# A nanobody on the surface of a thioredoxin

Let's begin with the surface our binder covers. It belongs to a putative thioredoxin from Desulfovibrionaceae, where a loop near the start of the chain lies beside a helix. Together they present exposed backbone, nonpolar side chains and several glutamates.

Here is the target: MSAIRDITTEAGMAHFEGLSDAIVFFHKNLCPHCKNMEKVLDKFGARAPQVAISSVDSEARPELMKELGFERVPTLVFIRDGKVAKVFSGIMNPRELQALYASI

And here is our starting nanobody: EVKLVESGGGLVQPGGSLRLSCAASGFTFSNAAMGWYRQTPGKQRDLVADIFRSGSTIYGDSVKGRFTISRDNTKNTVYLQMNSLKPEDTAVYYCAALLTSPRITLYWGQGTQVTVSS

Modelled complex:
């Protein structure tokens, strides 16, 4: 099954502590770009199993997105060394994702 | 230096009520989202409640309807009113602060024990 863990019911403002290397994927229903990014994340996760990949339903947690400073999905929140290192909204292919991850 | 100090924990009977307080210093309180999280031994911290800068709140499913988070920006304090307490609410309760400038940073208090038992 997918390496992407749905954490919607667990996700509060403090979920990010303890994640040393992670990507949190914000998505919504009826979102073709989100489905595209889910496939990209699956391929990335297969090549980088040390990176924890989680998902959050943005419609269930709109206040968290506002507090983190973004309103659009798909959005990836990148965590390095227990801190948010980057927020990226949009789509990319697996090669671009790997390059972005390595650069942060 | 950011400092969060929880108080108000203790022993309470099932069905009882308790109010936790978290005094904050070392940052501009009105610019932070605040929250309460709880932890039992061997488990990760669970969301109890968050209160954002706008005053909007979210609650963990197991406490919805029983617990109320509030904040007083004039006293730099966040509160958790806990009603209808159950034994499964027994945990160490932590105050948390999220600041978003210059980077997203989380801060935690030392925790206060809540024990619900007859």
């Amino acid at each position: 099954m997918s390496a992407i863990r749905d954490i919607t019911t667990e996700a509060g403002m403090a979920h990010f502590e303890g994640l040393s290397d992670a990507i949190v994927f914000f998505h919504k229903n009826l979102c073709p770009h989100c489905k595209n990014m889910e496939k990209v994340l699956d391929k990335f996760g297969a090549r980088a199993p040390q990176v924890a990949i989680s998902s959050v339903d943005s419609e269930a947690r709109p206040e968290l997105m506002k507090e983190l400073g973004f309103e659009r999905v798909p959005t990836l929140v990148f965590i390095r060394d227990g801190k948010v290192a980057k927020v990226f909204s949009g789509i990319m292919n697996p090669r671009e994702l790997q390059a972005l991850y390595a650069s942060i | 230096e950011v400092k969060l100090v929880e108080s108000g924990g203790g022993l309470v009977q099932p069905g009882g009520s308790l109010r936790l307080s978290c005094a904050a210093s070392g940052f501009t309180f009105s610019n932070a989202a605040m929250g309460w999280y709880r932890q039992t031994p061997g488990k990760q911290r669970d969301l109890v409640a968050d209160i954002f800068r706008s005053g909007s709140t979210i609650y963990g499913d197991s406490v919805k309807g029983r617990f109320t988070i509030s904040r007083d920006n004039t006293k730099n304090t966040v509160y958790l009113q806990m009603n209808s307490l159950k034994p499964e609410d027994t945990a160490v309760y932590y105050c948390a602060a999220l600041l978003t400038s210059p980077r997203i940073t989380l801060y935690w208090g030392q925790g206060t024990q809540v024990t619900v038992s007859s």

Every structure and binding outcome we discuss comes from computation rather than experiment. Residues are numbered sequentially along each chain, with no antibody numbering scheme. In each round, a script makes two substitutions in the best design so far, and we compare the variant with that design. Substitutions are always in the binder.

## CDR1 and the edge of CDR2

Round 1 is p.Ala33Ile/p.Gly35Gln, and the predicted verdict on binding is much worse. Originally, binder Ala33 rests against target Glu67, while Gly35 just grazes target Met13. The variant cannot be placed reliably, so we can only infer that one or both larger side chains lack room.

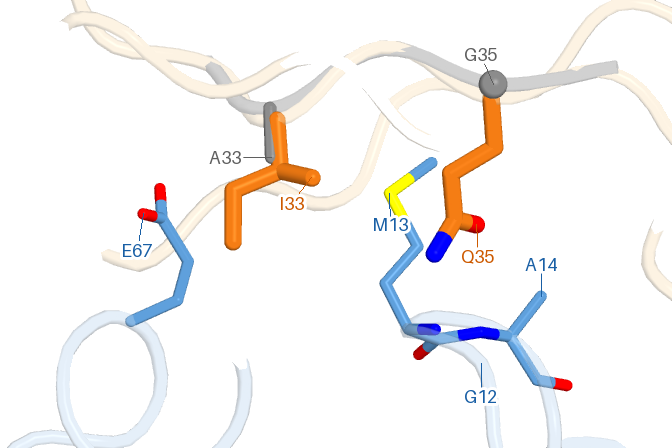
Here p.Ala33Ile/p.Gly35Gln is overlaid on the earlier pose, with old side chains gray, new ones orange, and target residues, including Met13 and Glu67, blue. The close-ups each come from a single predicted structure, whose polar contacts are dashed; the discussion ignores those that don't recur across predictions.

In round 2, predicted affinity following p.Ala32Gly/p.Ile58Trp turns out much higher. Binder position 32 makes no lasting contact either way. Ile58 only skims target Ala11, Gly12, Arg61 and Glu63, whereas tryptophan lies against target Thr9 and Arg61 and hydrogen-bonds to the Thr9 backbone. A broad ring with its own hydrogen-bond donor suits that spot and probably explains the gain, though the substitutions arrive together. We carry both forward.

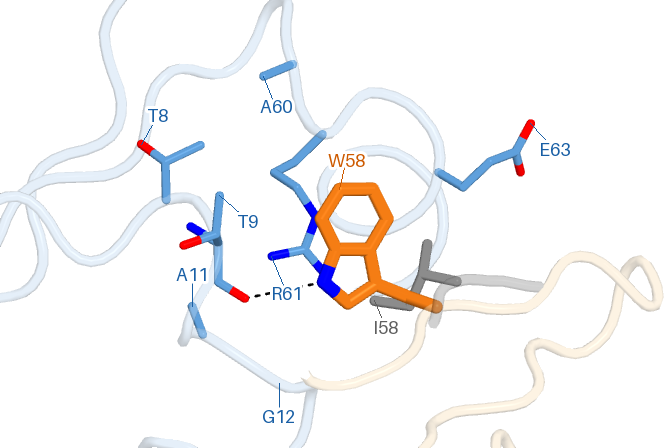
We see p.Ile58Trp beside target Thr9, Arg61 and Glu63.

## CDR3 and CDR2, on either side of the site

Round 3 brings p.Ala96Tyr/p.Ile104Val, and the modelled grip is far looser than before. Binder Ala96 sits just within reach of target Met13 and Ala14, and Ile104 now leans on target Phe70 and Val84. No dependable arrangement emerges for the variant. Tyrosine may crowd the loop, or valine may fall short of its nonpolar partners.

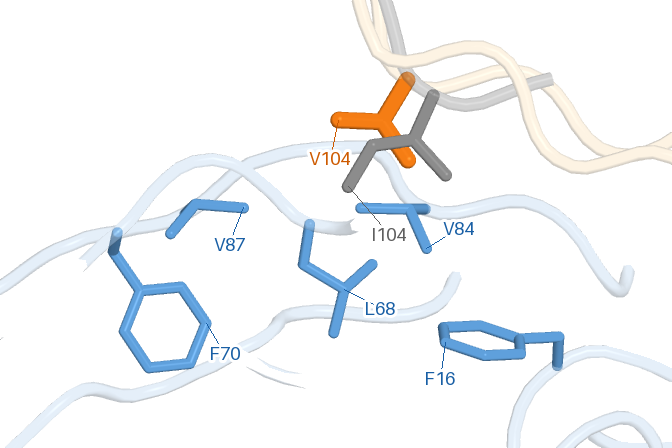
This is p.Ile104Val near target Leu68, Phe70 and Val84.

For round 4, p.Arg53Tyr/p.Trp58Ser, the computed verdict is sharply worsened binding. Binder Arg53 holds target Glu67 through a salt bridge and hydrogen bonds, while Trp58 covers target Thr9 and Arg61. The variant, which has no convincing placement, gives up both the charge and the broad ring, and either could matter.

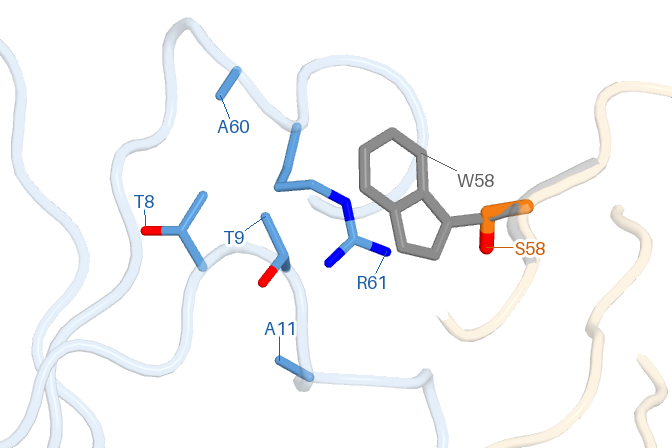
Laid onto the earlier pose, p.Trp58Ser appears with target Thr9 and Arg61.

In round 5, expected affinity after p.Arg103Pro/p.Leu106Phe comes out higher. Neither residue at binder position 103 keeps hold of the target. Leu106 contacts only target Ala14, but phenylalanine spreads across Met13, Ala14, Phe16 and Glu17, and binder Ala33 also picks up target Met13. Wider coverage of the loop is a plausible cause, although proline could help by stiffening CDR3. Both substitutions stay.

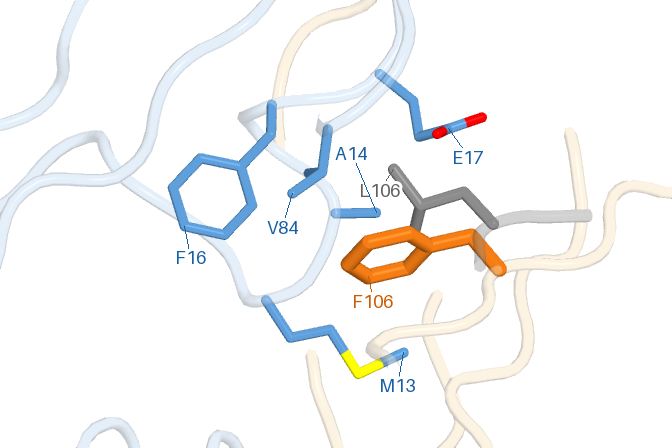
Target Met13, Ala14, Phe16 and Glu17 surround p.Leu106Phe.

## Around target Met13 and Glu67

Round 6 tries p.Ala33Leu/p.Met34Val, whose predicted grip is much looser. Binder Ala33 fits against target Met13 and Glu67, while Met34 hardly reaches that methionine. Without a trustworthy model of the new complex, crowding at position 33 remains a suspicion, as in round 1.

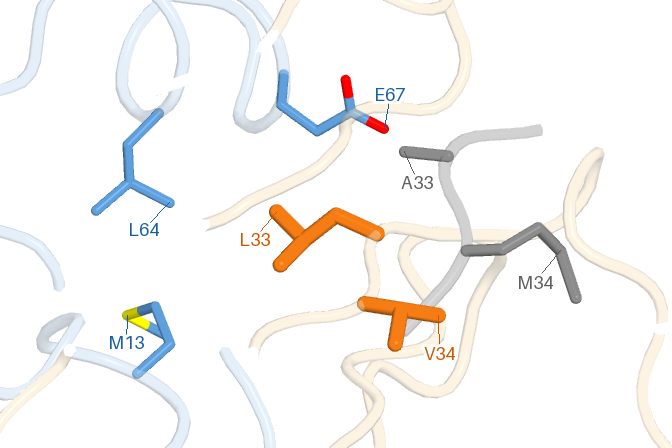
We see p.Ala33Leu/p.Met34Val with target Met13, Leu64 and Glu67.

Round 7 is p.Ala33Gly/p.Trp58Tyr, and the verdict is roughly steady predicted binding. Glycine trades alanine's packing for a backbone hydrogen bond to target Glu67. Tyrosine reproduces tryptophan's contacts with target Thr9 and Arg61, hydrogen bond included, suggesting that another ring with a donor can serve. Elsewhere, binder Arg53 gains a hydrogen bond to the target's Glu67 backbone, Trp108 loses one to target Glu17, and Phe106 leaves target Met13. We keep the round 5 design.

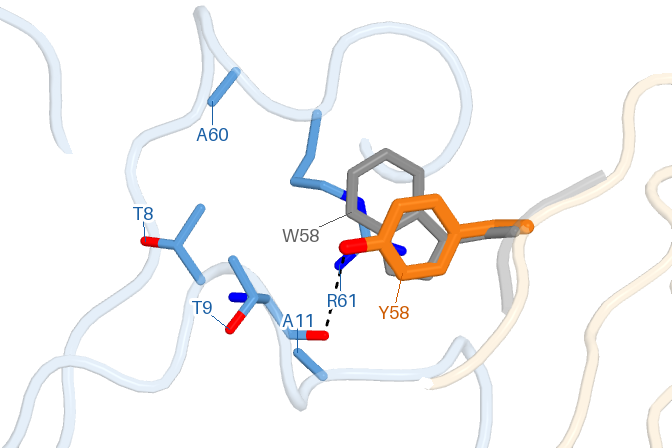
Here p.Trp58Tyr sits beside target Thr9 and Arg61.

In round 8, computed affinity following p.Arg53Glu/p.Ile104Met turns out far lower. Beforehand, binder Arg53 pairs with target Glu67, and Ile104 touches target Phe70. Afterward, the binder's position is uncertain. Repulsion between two glutamates is a natural explanation, but we cannot clear the methionine.

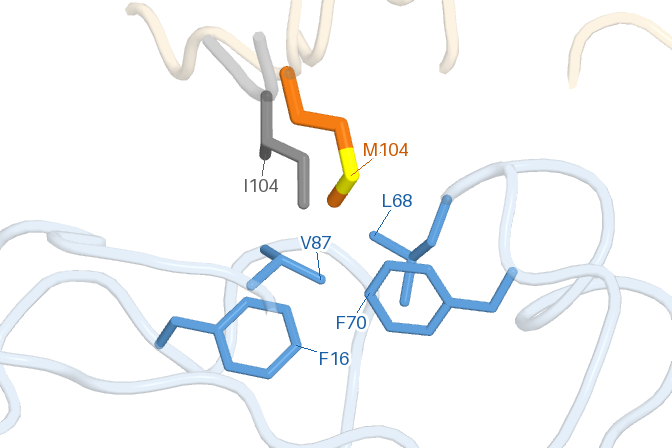
On the earlier pose, p.Ile104Met appears near target Phe16, Leu68 and Phe70.

Round 9 gives us p.Trp58Phe/p.Leu98Ala, with a much looser modelled grip. Phenylalanine still covers target Thr9 and Arg61 but cannot donate the hydrogen bond. Alanine keeps leucine's contact with target Met13 and loses Glu67, which binder Thr100 now touches. Binder Ile104 also shifts from target Phe70 to Leu68, and Phe106 loses target Phe16. The missing bond, the rearranged packing or both may be responsible.

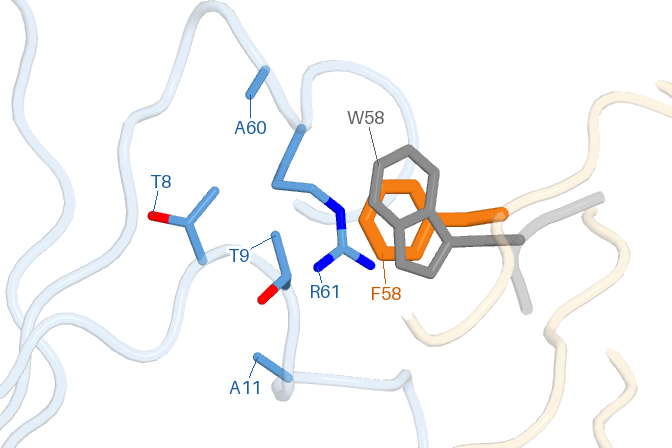
This view shows p.Trp58Phe with target Thr9 and Arg61.

## The target's loop and the acidic face of its helix

For round 10, p.Ser56Asn/p.Phe106His, the predicted verdict is greatly weakened binding. Binder Ser56 lies against target Glu63, and Phe106 covers the target's loop. The variant finds no reliable fit. Histidine may be too polar for target Met13 and Phe16, though asparagine's share is unknown.

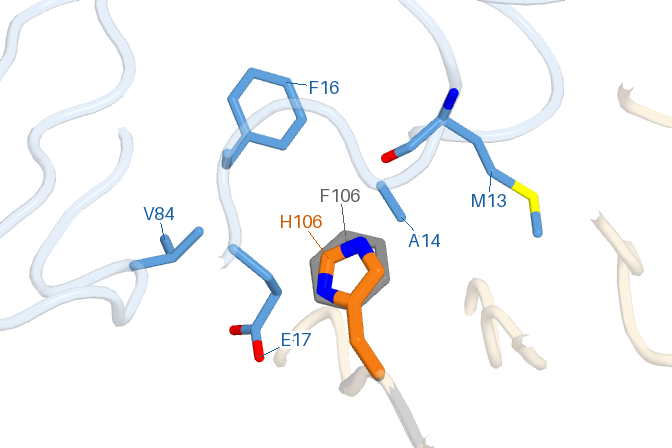
Overlaid on the earlier pose, p.Phe106His faces target Met13, Ala14, Phe16 and Glu17.

In round 11, expected affinity after p.Ser54Asn/p.Leu98Tyr is much lower. Asparagine turns a glancing contact with target Glu63 into a hydrogen bond, while tyrosine retains target Met13 but loses Glu67. Binder Ile104 moves from target Phe70 to Val84, and Phe106 loses target Phe16. Disturbed CDR3 packing seems to outweigh the new bond.

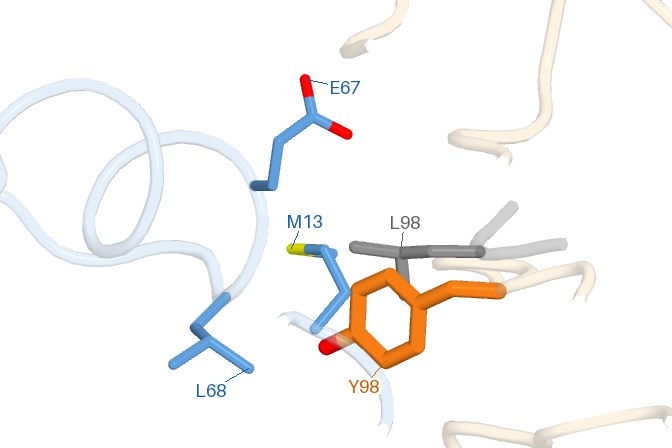
Here is p.Leu98Tyr among target Met13, Glu67 and Leu68.

Round 12 tests p.Gly35Asp/p.Ser101Asn, and the computed grip is far looser. Binder Gly35 only brushes target Met13, and Ser101 has no stable partner, so the old contacts explain little, and the new ones cannot be assigned. Perhaps there is no space for a side chain at position 35.

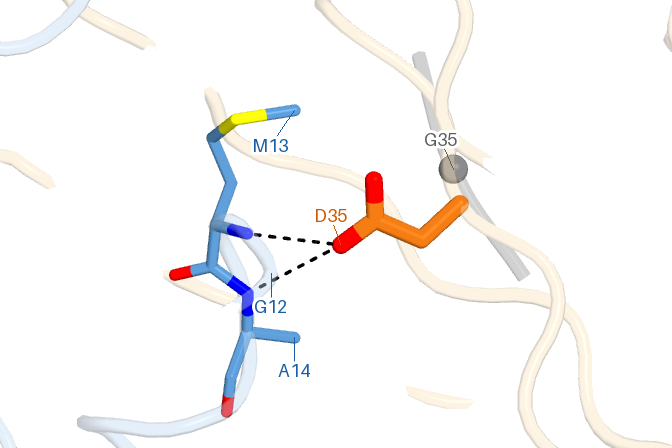
We see p.Gly35Asp next to target Gly12, Met13 and Ala14.

Round 13 is p.Arg53His/p.Leu98Ile, and the verdict is worse predicted binding. Histidine touches and hydrogen-bonds to target Glu67, but arginine's salt bridge is gone. Isoleucine keeps target Met13 and exchanges Glu67 for Ala14. Binder Ile104 swaps target Phe70 for Leu68, and Phe106 swaps target Met13 for Val84. Lost charge and shifted packing could both contribute.

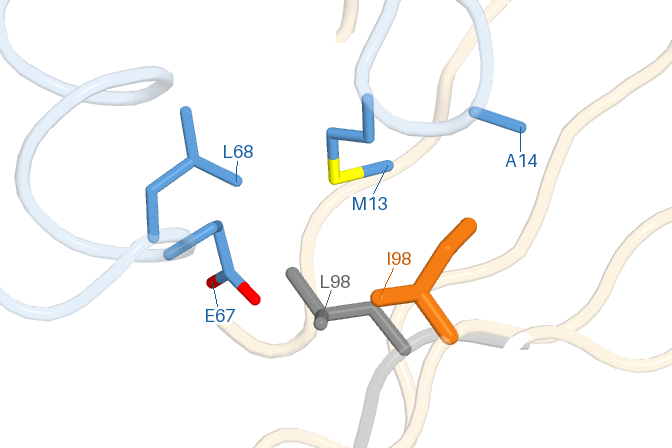
Target Met13, Ala14 and Glu67 are drawn around p.Leu98Ile.

In round 14, modelled affinity following p.Ala33Leu/p.Phe52Ser turns out much lower. Binder Phe52 lies across target Glu63, Leu64 and Glu67, a span serine is too small to cover. The variant has no credible placement, but since leucine again replaces the alanine against target Met13 and Glu67, we cannot blame serine alone.

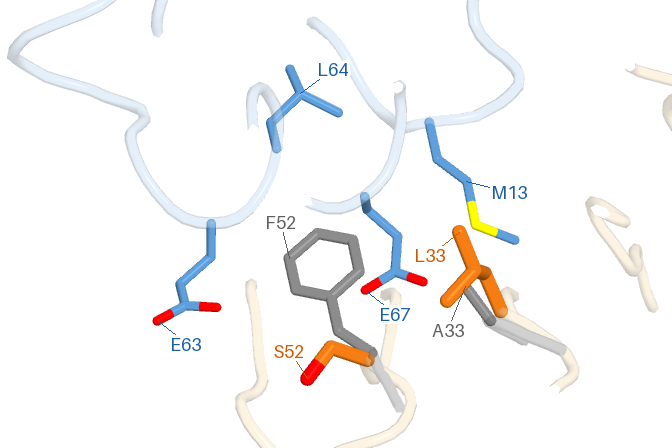
The earlier pose carries p.Ala33Leu/p.Phe52Ser beside target Met13, Glu63, Leu64 and Glu67.

Round 15 brings p.Ser56Lys/p.Phe106Ile, and the predicted grip is about as tight as before. Lysine keeps serine's contact with target Glu63 and adds a salt bridge. Isoleucine holds target Ala14 and Glu17 but gives up Met13 and Phe16. A gain may be cancelling a loss, or both may be small. Neither substitution is carried forward.

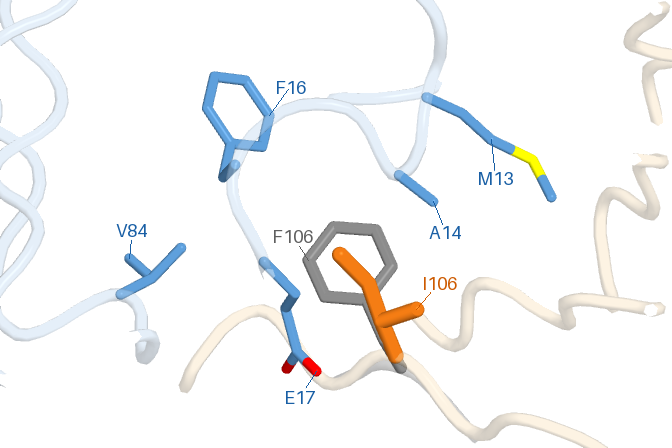
This is p.Phe106Ile with target Met13, Ala14, Phe16 and Glu17.

For round 16, p.Asp50Met/p.Trp58Tyr, the computed verdict is much poorer binding. Binder Asp50 nestles against target Gly12 and Met13 and hydrogen-bonds to the latter's backbone, while Trp58 engages target Thr9 and Arg61. The new complex is unresolved. Because tyrosine is tolerated in round 7, suspicion falls on methionine, a poor replacement for aspartate as a hydrogen-bond acceptor.

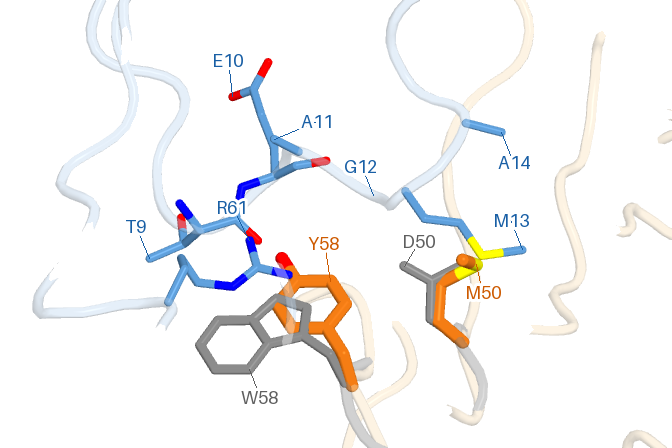
Laid onto the earlier pose, p.Asp50Met/p.Trp58Tyr appears with target Thr9, Gly12, Met13 and Arg61.

## The end of the target's helix

In round 17, expected affinity after p.Arg53Asn/p.Ser101Tyr comes out far lower. Binder position 53 keeps its backbone hydrogen bond to target Glu67 but loses the packing and salt bridge. Position 101 still has no lasting contact, and binder Ile104 slides from target Phe70 to Leu68. Arginine's reach and charge again look important.

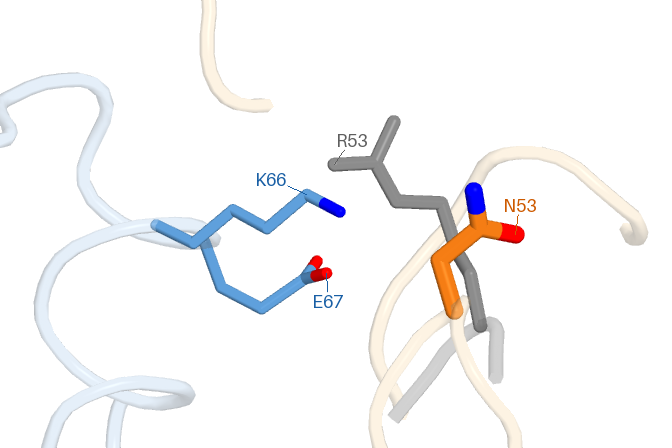
Here p.Arg53Asn faces target Lys66 and Glu67.

Round 18 tries p.Ala33Met/p.Arg53Gln, and the modelled grip is much looser. Both original residues contact target Glu67, with alanine also touching target Met13. We get no reliable structure, but two familiar suspects are present: bulk at binder position 33 and lost charge at 53.

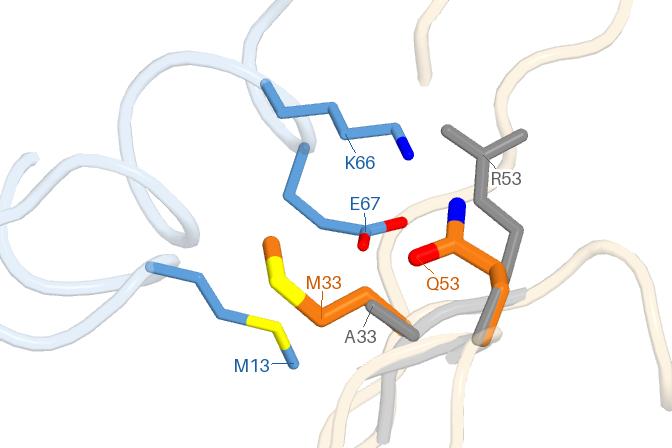
On the earlier pose, p.Ala33Met/p.Arg53Gln sits near target Met13, Lys66 and Glu67.

Round 19 is p.Ser56Lys/p.Ile104Phe, and the verdict is improved predicted binding. Lysine, like serine, rests on target Glu63, this time without a salt bridge. Where Ile104 reaches only target Phe70, phenylalanine meets Phe16, Leu68, Phe70 and Val84, and binder Pro102 gains target Val87. Filling this hydrophobic patch is the likelier cause, though lysine may contribute. We keep both.

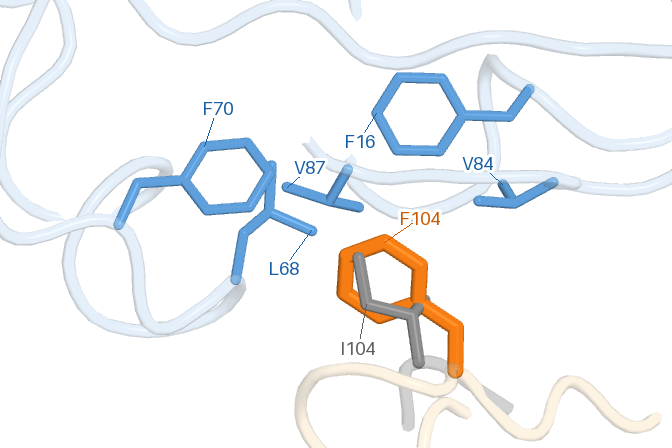
We see p.Ile104Phe among target Phe16, Leu68, Phe70 and Val84.

## The whole interface

The round 19 design is our overall best, predicted to bind far better than the start. It carries p.Ala32Gly/p.Ser56Lys/p.Ile58Trp/p.Arg103Pro/p.Ile104Phe/p.Leu106Phe.

Here is its sequence: EVKLVESGGGLVQPGGSLRLSCAASGFTFSNGAMGWYRQTPGKQRDLVADIFRSGKTWYGDSVKGRFTISRDNTKNTVYLQMNSLKPEDTAVYYCAALLTSPPFTFYWGQGTQVTVSS

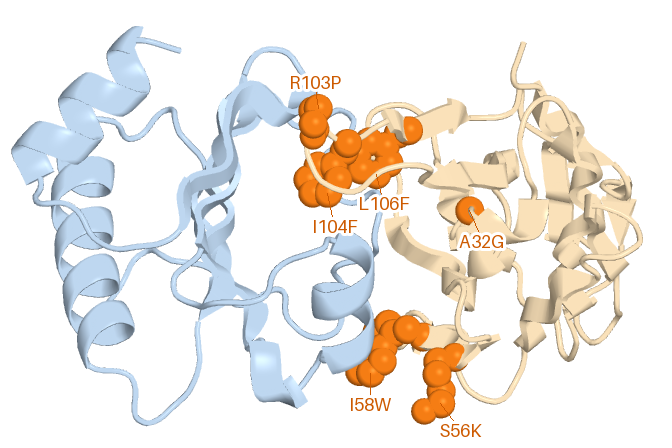
The whole final complex shows the target in pale blue, the binder in pale orange, and side chains that differ from the start as orange spheres.

So what does this target want? Our substitutions come in pairs, so each preference is an inference. The predictions favor aromatic side chains at three binder positions. At 58, they favor a ring that can hydrogen-bond to the backbone of target Thr9: tryptophan, or possibly tyrosine. At 104, phenylalanine fills the patch around target Phe70. At 106, phenylalanine covers the target's loop, although isoleucine is tolerated alongside Lys56.

They also favor keeping the original core. Binder Arg53 pairs with target Glu67, Phe52 lies on the target's helix, and Leu98 meets target Met13. Binder Asp50 and framework Tyr37 hydrogen-bond to the loop's backbone, and framework Trp108 to target Glu17, though those two framework positions are never varied.

The predictions argue against enlarging binder positions 33 and 35, removing the charge at 53 or the acceptor at 50, and reshaping Leu98. They favor small residues where the two proteins already sit close, and broad rings where there is target surface left to cover.